# Substitutions in a nanobody against an HxlR-type protein

The starting design is a 124-residue nanobody modelled against a largely helical surface of an HTH hxlR-type domain-containing protein from Bacillota. Every structure and binding outcome here is computed, and no binder has been made or assayed.

Target sequence: MKIRSEFTCPLEVTLDMISGKWKPIIIWRLRLGKQQLSTLNKDIQGINQKMLIQHLSELIECGIVEKITYGGYPLKVEYFLTELGWKFLRGLEVFQKIGQEYLGQYDNKSFLSNAR

Starting nanobody: EVQVVESGGGLVQPGGSLRLSCAASGFTASEVLGYVAWYRQAPGNQHERVAIILSDGFTDYRDSVKGRFTISRDNAKNTGYLQMNSLKSEDTAVYYCATQVRTRGNLGIGREYWGQGTQVTVSS

Backbone model:
Amino acid sequence: MKIRSEFTCPLEVTLDMISGKWKPIIIWRLRLGKQQLSTLNKDIQGINQKMLIQHLSELIECGIVEKITYGGYPLKVEYFLTELGWKFLRGLEVFQKIGQEYLGQYDNKSFLSNAR
Amino acid sequence: EVQVVESGGGLVQPGGSLRLSCAASGFTASEVLGYVAWYRQAPGNQHERVAIILSDGFTDYRDSVKGRFTISRDNAKNTGYLQMNSLKSEDTAVYYCATQVRTRGNLGIGREYWGQGTQVTVSS
């Protein structure tokens, strides 16, 4: 967990919880419901499995993501957003719309192919 | 033991309306109803999330149902609702309620529970 122990603004806490290039994207991909690791790794361009596992562990530690492990063979694991995670997603939806607006002035398929 | 029970499905003509209910019960004294979500699954397809409502009233919808479906909740009854208007044949599916039950005051700890599903059929 990388939440600073001293701060002057609560925004510093929430930003620390999702700090880095990948954590906001992981939260965004979980908006559709429970996901397996392989699905998340396939859907997030440029992340390797080791980094994905590390980031999921940090998101679980701070209570944004939860993991459920199903018994049986083969072992099945899924990740999903907690209610805290959904509150973060609410804020990220605003950022997603801002990004779409920024890219939308480029009515050019090369930019929009990665917007999803 | 936590229980989730859906109701309100049925057969309706295109353009019609249905209201689904999702009643959650069996909480301990330290637990509250977190989010309520509705999923649907047509034969041969994967589950898809239709709508979600958080304990503070925030809602989000799948694009294909925006403007036609409205999710709501009654926290006193631990019940969520999905009002489905202007129904189309592509809305035909089994609808499942998935709820989080979490510790009071802790948004990050909770388990998700699913009901058995309720059939919605829209046929001309």

Numbering runs sequentially along each chain and follows no antibody scheme. Binder Tyr35, Arg49, Ile52 and Leu54 gather around target Trp86. Binder Asp56 forms salt bridges with target Lys87 and Arg90, and binder Arg102 forms one with target Glu83. In CDR3, Leu107 lies against target Glu83, Leu84 and Lys87. Each variant is built on, and compared with, the best design so far, called the template.

## 1. I52L/G110K

Think of I52L/G110K as a large downgrade to predicted binding. In the template, CDR2 Ile52 rests on target Trp86, while CDR3 Gly110 grazes target Glu66 and Phe80. The variant has no reliable pose, and either altered packing or the loss of a flexible glycine could be responsible.

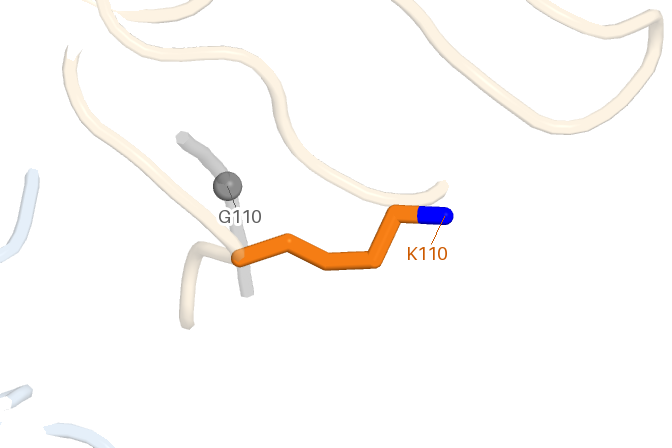
The G110K site, with no target residue near enough to draw; close-ups show old side chains in gray, new ones in orange and target residues in blue. Each close-up shows one of several predicted models, with close polar atoms joined by dashes; the text goes by what most predictions agree on, which may be fewer bonds.

## 2. Y35E/L54I

The Y35E/L54I variant is predicted to associate far less readily than the template. CDR1 Tyr35 and CDR2 Leu54 both contact target Glu83 and Trp86, and no dependable pose survives their replacement. Trading an aromatic ring for a negative charge near Glu83 is a plausible cause, although L54I may contribute.

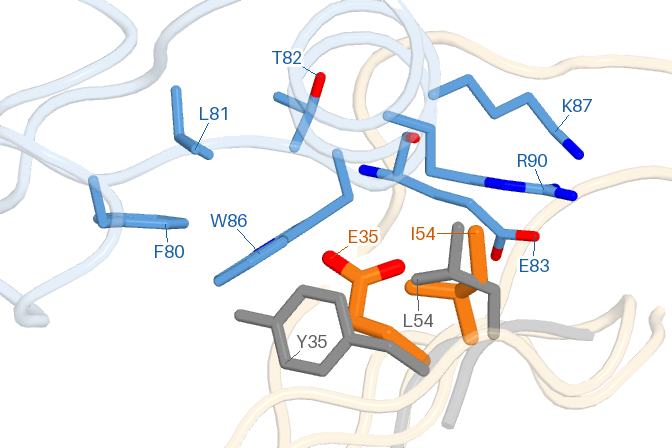
Y35E/L54I beside target residues including Glu83 and Trp86.

## 3. L54N/F58E

Here L54N/F58E sharply lowers computed binding. Template Leu54 meets target Glu83 and Trp86, and Phe58 lies along target Arg90. The variant cannot be placed confidently, perhaps because two polar side chains strip hydrophobic surface from CDR2.

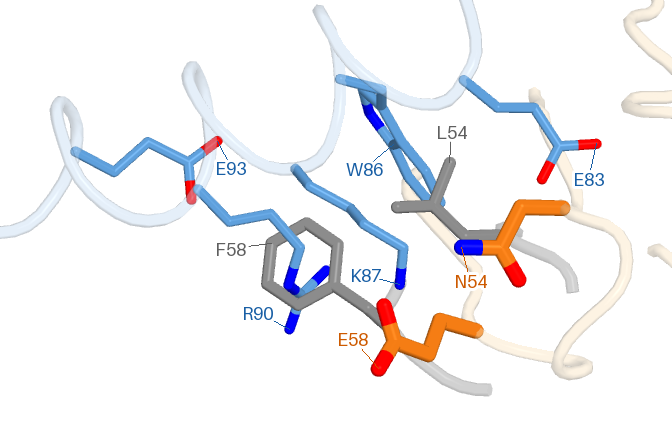
L54N/F58E with target Glu83, Trp86, Lys87, Arg90 and Glu93.

## 4. G105R/I109K

Predicted binding after G105R/I109K improves, and this variant becomes the template. Neither original CDR3 residue has a steady target contact. Arg105 still has none, while Lys109 brushes target Glu66 and Thr82. Added positive charge near Glu66 may help, but such light contact explains little, and neither substitution is examined alone.

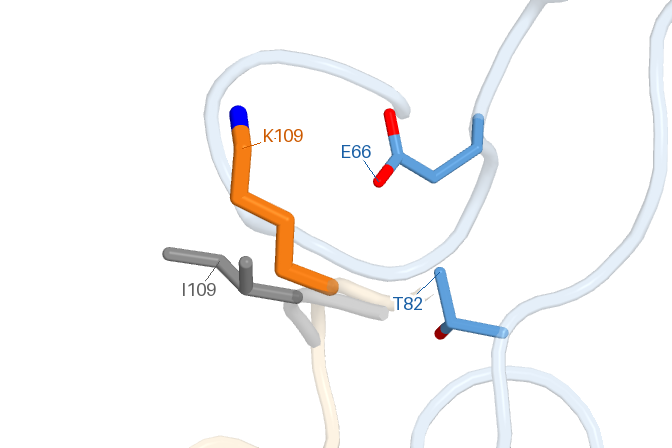
I109K near target Glu66 and Thr82.

## 5. F58Y

The F58Y variant is expected to bind the target about as well as the template. The ring stays against target Arg90, and the new hydroxyl hydrogen-bonds to target Glu93. That bond may only repay the cost of displacing water. The template keeps Phe58.

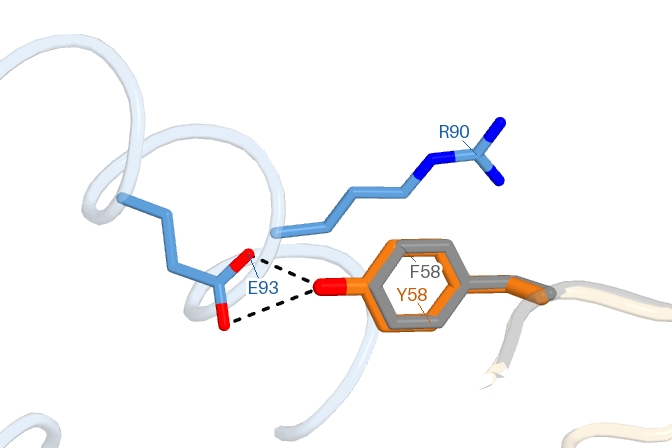
F58Y with target Arg90 and Glu93.

## 6. G34R

Following G34R, the nanobody is predicted to bind more weakly. CDR1 Gly34 only skims target Glu83, whereas arginine presses against it and forms a salt bridge. The pose shifts, bringing binder Tyr39 onto target Arg31, Leu32 and Gly33.

In exchange, binder Arg102 loses its bridge to Glu83, Leu54 leaves target Trp86, and Arg49 loses its hydrogen bond to the target Arg31 backbone. The new charge pair appears to come at the expense of a better arrangement.

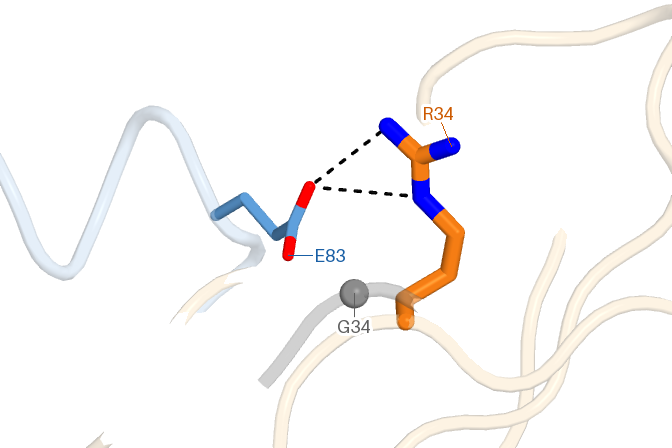
G34R beside target Glu83.

## 7. R102H

R102H amounts to a downgrade in modelled binding. The salt bridge from CDR3 to target Glu83 dwindles to a faint contact, consistent with histidine being shorter and mostly uncharged. Binder Tyr35 gains hydrogen bonds to target Leu81 and Glu83, and Gln100 settles on target Thr82, but these apparently do not compensate.

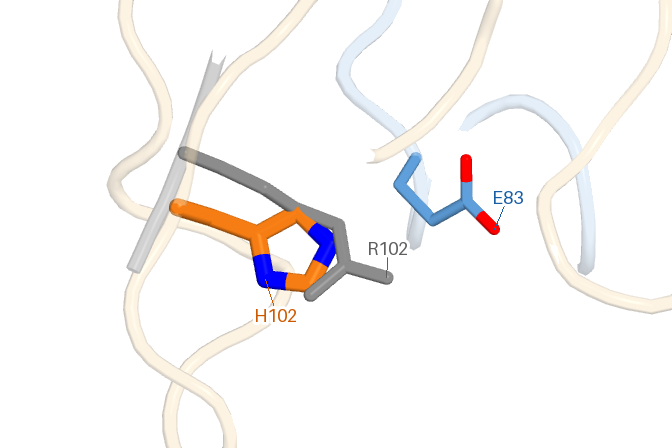
R102H beside target Glu83.

## 8. Q100L/R102I

The Q100L/R102I variant is computed to associate less readily than the template. Like the glutamine it replaces, Leu100 only grazes target Thr82 and Glu83, now along with Phe80. Ile102 has no steady contact, so the Glu83 salt bridge disappears, although binder Tyr35 gains a backbone hydrogen bond to that residue. Together with R102H, this suggests that the charge pair matters.

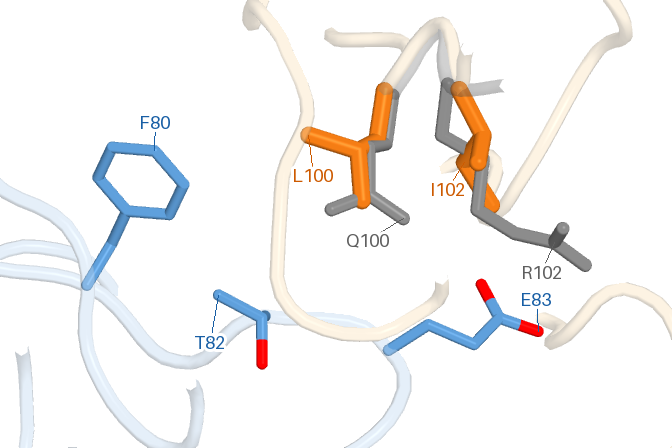
Q100L/R102I with target Phe80, Thr82 and Glu83.

## 9. G108V

Here G108V greatly lowers predicted binding. CDR3 Gly108 sits lightly against target Gly63, Glu66, Thr82 and Leu84, and with valine no credible pose emerges. A side chain that branches right next to the backbone may crowd this spot or distort the loop.

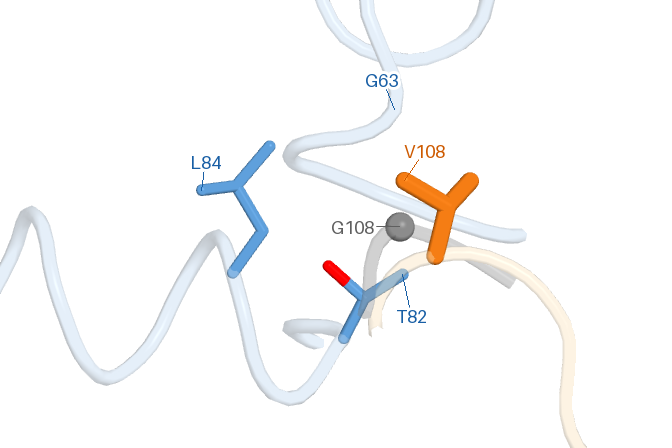
G108V among target Gly63, Thr82 and Leu84.

## 10. Q100R

Computed binding after Q100R improves, and the substitution joins the template. CDR3 Gln100 scarcely reaches target Thr82 and Glu83, whereas arginine lies on Thr82 and forms a salt bridge with target Glu66. Its length and charge probably suit this acidic strand position.

Elsewhere, binder Glu112 pairs with target Lys34, Asp60 meets target Trp86, and Tyr35 gains a backbone hydrogen bond to Glu83. Binder Leu54 loses its contact with Glu83.

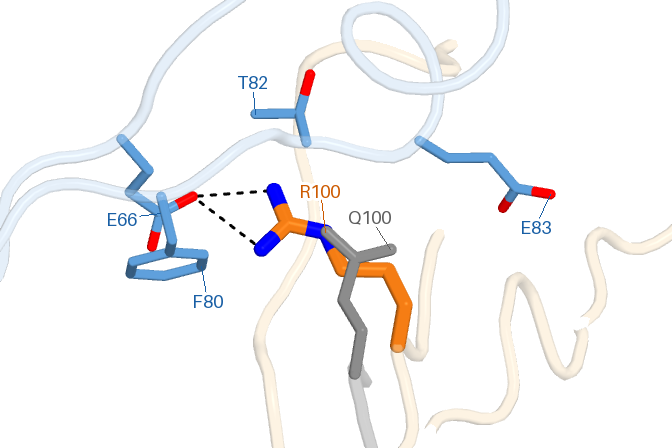
Q100R with target Glu66, Phe80, Thr82 and Glu83.

## 11. Y35W/L107R

The Y35W/L107R variant is predicted to bind the target far worse. Template Tyr35 contacts target Thr82, Glu83 and Trp86, and Leu107 covers target Glu83, Leu84 and Lys87. No reliable pose remains, which could reflect the larger ring, the new charge or both.

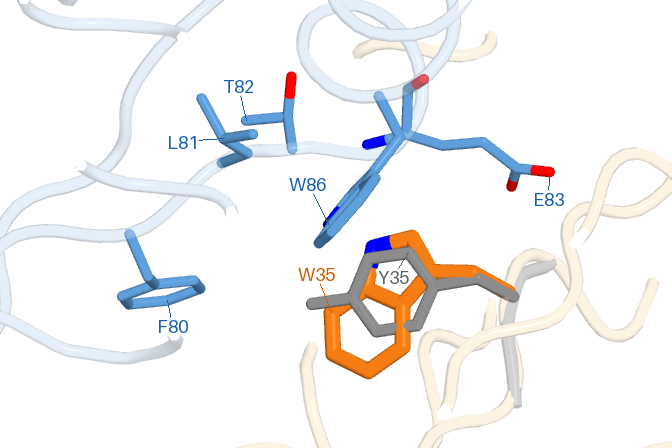
Y35W overlaid on the template's pose, near target Thr82, Glu83 and Trp86.

## 12. L107R

Following L107R alone, the nanobody is expected to bind far more weakly. Leucine supplies nonpolar packing beside a main-chain hydrogen bond to target Leu84, and the arginine variant has no trustworthy pose. Positive charge next to target Lys87 is a likely difficulty. L107R is thus enough to produce a large loss, leaving the effect of Y35W unresolved.

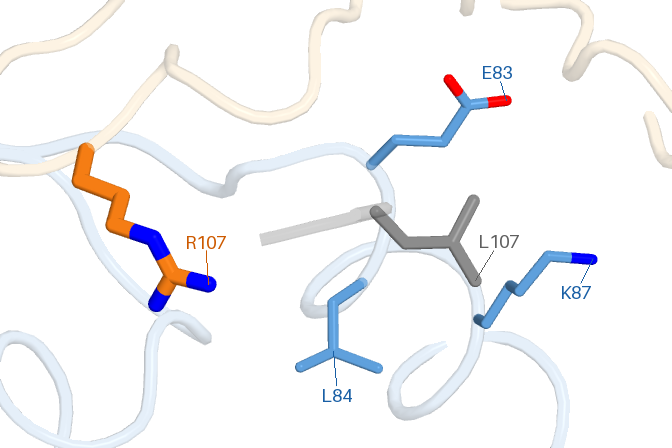
L107R overlaid on the template's pose, with target Glu83, Leu84 and Lys87.

## 13. L107Y/G108S

Think of L107Y/G108S as an upgrade to predicted binding, and both substitutions carry forward. Tyr107 keeps leucine's contacts with target Glu83, Leu84 and Lys87, including the main-chain hydrogen bond. Ser108 nestles against target Gly63 and Leu84, which glycine only grazes.

Binder Tyr35 loses contact with target Thr82, as does Glu112 with target Phe80. A closer CDR3 fit may outweigh those losses, but neither substitution can be credited alone.

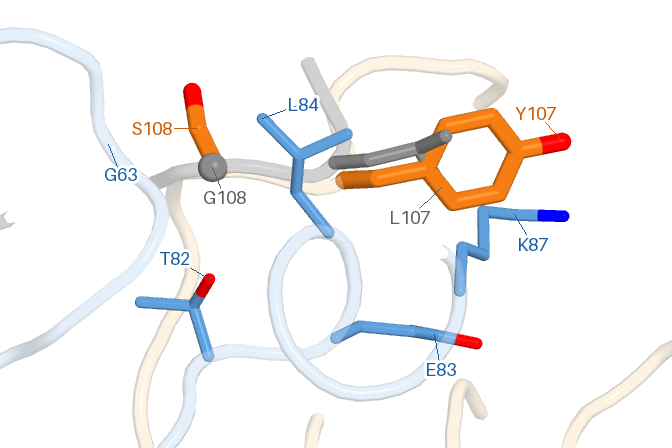
L107Y/G108S with target Gly63, Thr82, Glu83, Leu84 and Lys87.

## 14. D56W

The D56W variant is predicted to associate much less readily than the template. CDR2 Asp56 pairs with target Lys87 and Arg90, which a bulky, neutral tryptophan cannot do through salt bridges. The variant has no dependable pose, suggesting that this basic patch favors a compact acid.

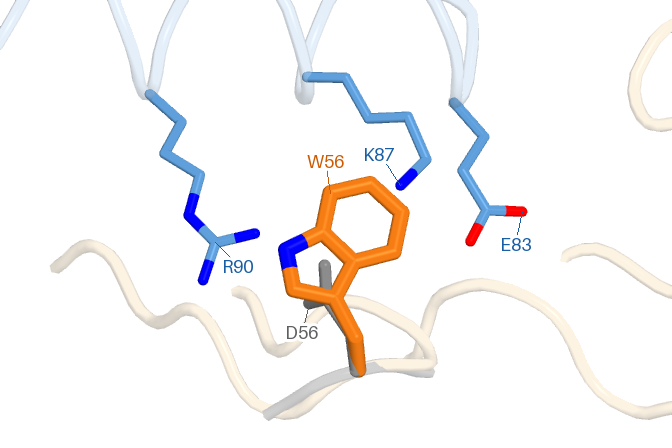
D56W overlaid on the template's pose, with target Glu83, Lys87 and Arg90.

## 15. Y107F/S108L

Here Y107F/S108L keeps computed binding roughly steady, and the template is retained. Phe107 covers the same target residues as tyrosine but lacks the main-chain bond to target Leu84. Leu108 keeps contact with Leu84 and loses target Gly63, while binder Asp56 loses its bridge to target Lys87. The two hydroxyls seem dispensable in this combination, and tolerance of leucine suggests that size alone does not explain G108V.

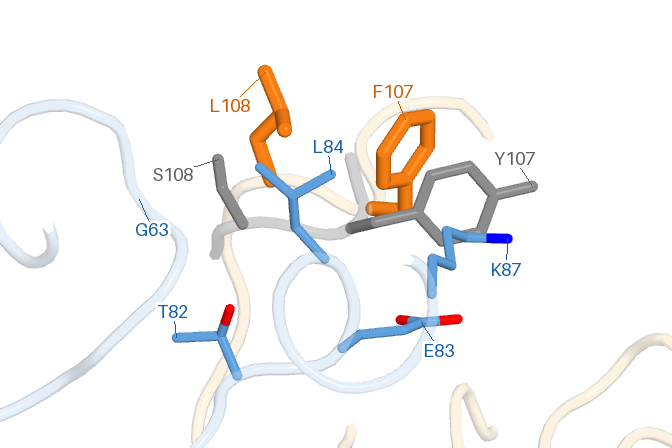
Y107F/S108L with target Gly63, Thr82, Glu83, Leu84 and Lys87.

## 16. I52W

Modelled binding after I52W deteriorates severely. Ile52 sits against target Trp86, and the variant cannot be positioned with confidence. A large indole ring probably overfills the space among the binder side chains already gathered there.

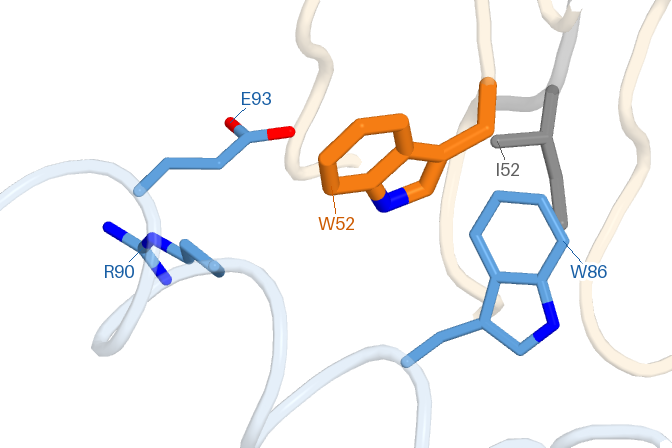
I52W near target Trp86, Arg90 and Glu93.

## 17. Y35K/I52V

The Y35K/I52V variant is predicted to bind the target far worse. Both new residues still touch target Trp86, and Lys35 keeps the contact with target Glu83 while adding hydrogen bonds to it and to the target Leu81 backbone. Binder Glu112 exchanges its salt bridge with target Lys34 for contact with target Phe80. These contacts do not readily explain so large a loss, although poorer nonpolar cover of Trp86 is possible.

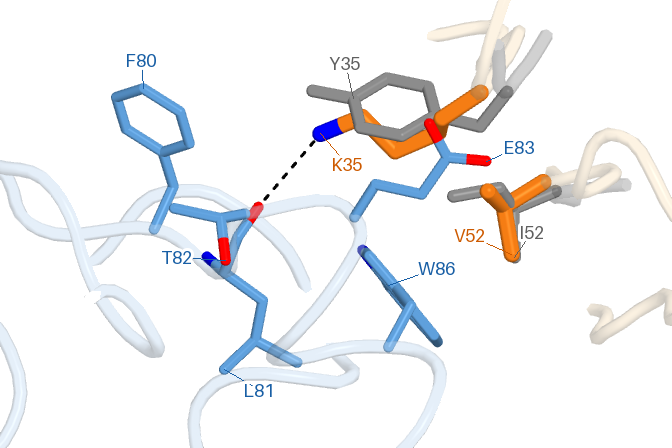
Y35K/I52V near target Leu81, Glu83 and Trp86.

## 18. Y35E/L54F

Following Y35E/L54F, the nanobody is expected to bind much more weakly. Template Tyr35 and Leu54 both rest on target Trp86, with Tyr35 also against target Glu83, and the variant has no reliable pose. Both variants containing Y35E fare poorly, consistent with repulsion from Glu83, but each also alters Leu54.

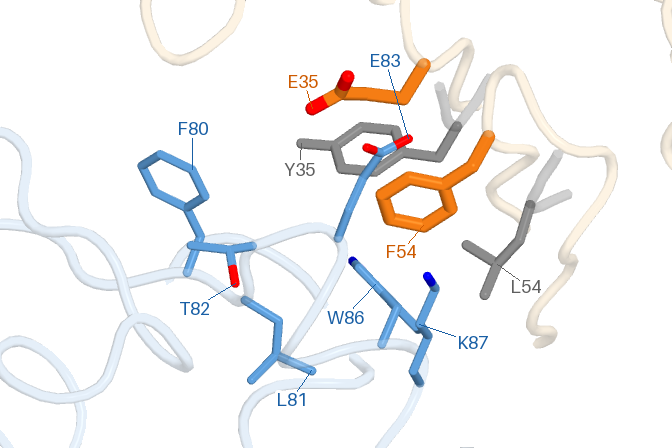
Y35E/L54F near target Glu83, Trp86 and Lys87.

## The resulting design

The best design is variant 13, which carries Q100R/G105R/L107Y/G108S/I109K, all in CDR3. Its predicted binding is far better than that of the starting design, and its interface is modelled with moderate confidence.

Final nanobody: EVQVVESGGGLVQPGGSLRLSCAASGFTASEVLGYVAWYRQAPGNQHERVAIILSDGFTDYRDSVKGRFTISRDNAKNTGYLQMNSLKSEDTAVYYCATRVRTRRNYSKGREYWGQGTQVTVSS

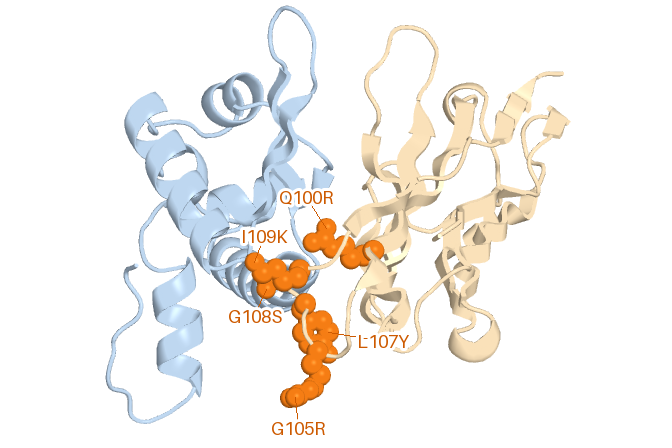
The whole final complex, with the target in pale blue, the binder in pale orange and side chains that differ from the start as orange spheres.

## What the target wants from a binder

The predictions favor a nonpolar cluster around target Trp86, supplied by binder Tyr35, Ile52 and Leu54, with phenylalanine or tyrosine at position 58 against target Arg90. Around it they favor complementary charges: binder Asp56 for target Lys87 and Arg90, Arg102 for target Glu83, and Arg100 for target Glu66. Binder Arg105 and Lys109 are favored as a pair, for reasons that remain unclear. Near target Leu84, an aromatic residue at binder position 107 works with a suitable neighbor at 108, either tyrosine with serine or phenylalanine with leucine.

The predictions disfavor arginine at binder positions 34 and 107, tryptophan at 52 and 56, valine at 108, and removal of Arg102. Charged replacements for Tyr35 also look unfavorable, although they appear only alongside other substitutions. An added hydrogen bond or salt bridge does not by itself improve predicted binding, and new contacts seem most useful when the existing pose is preserved.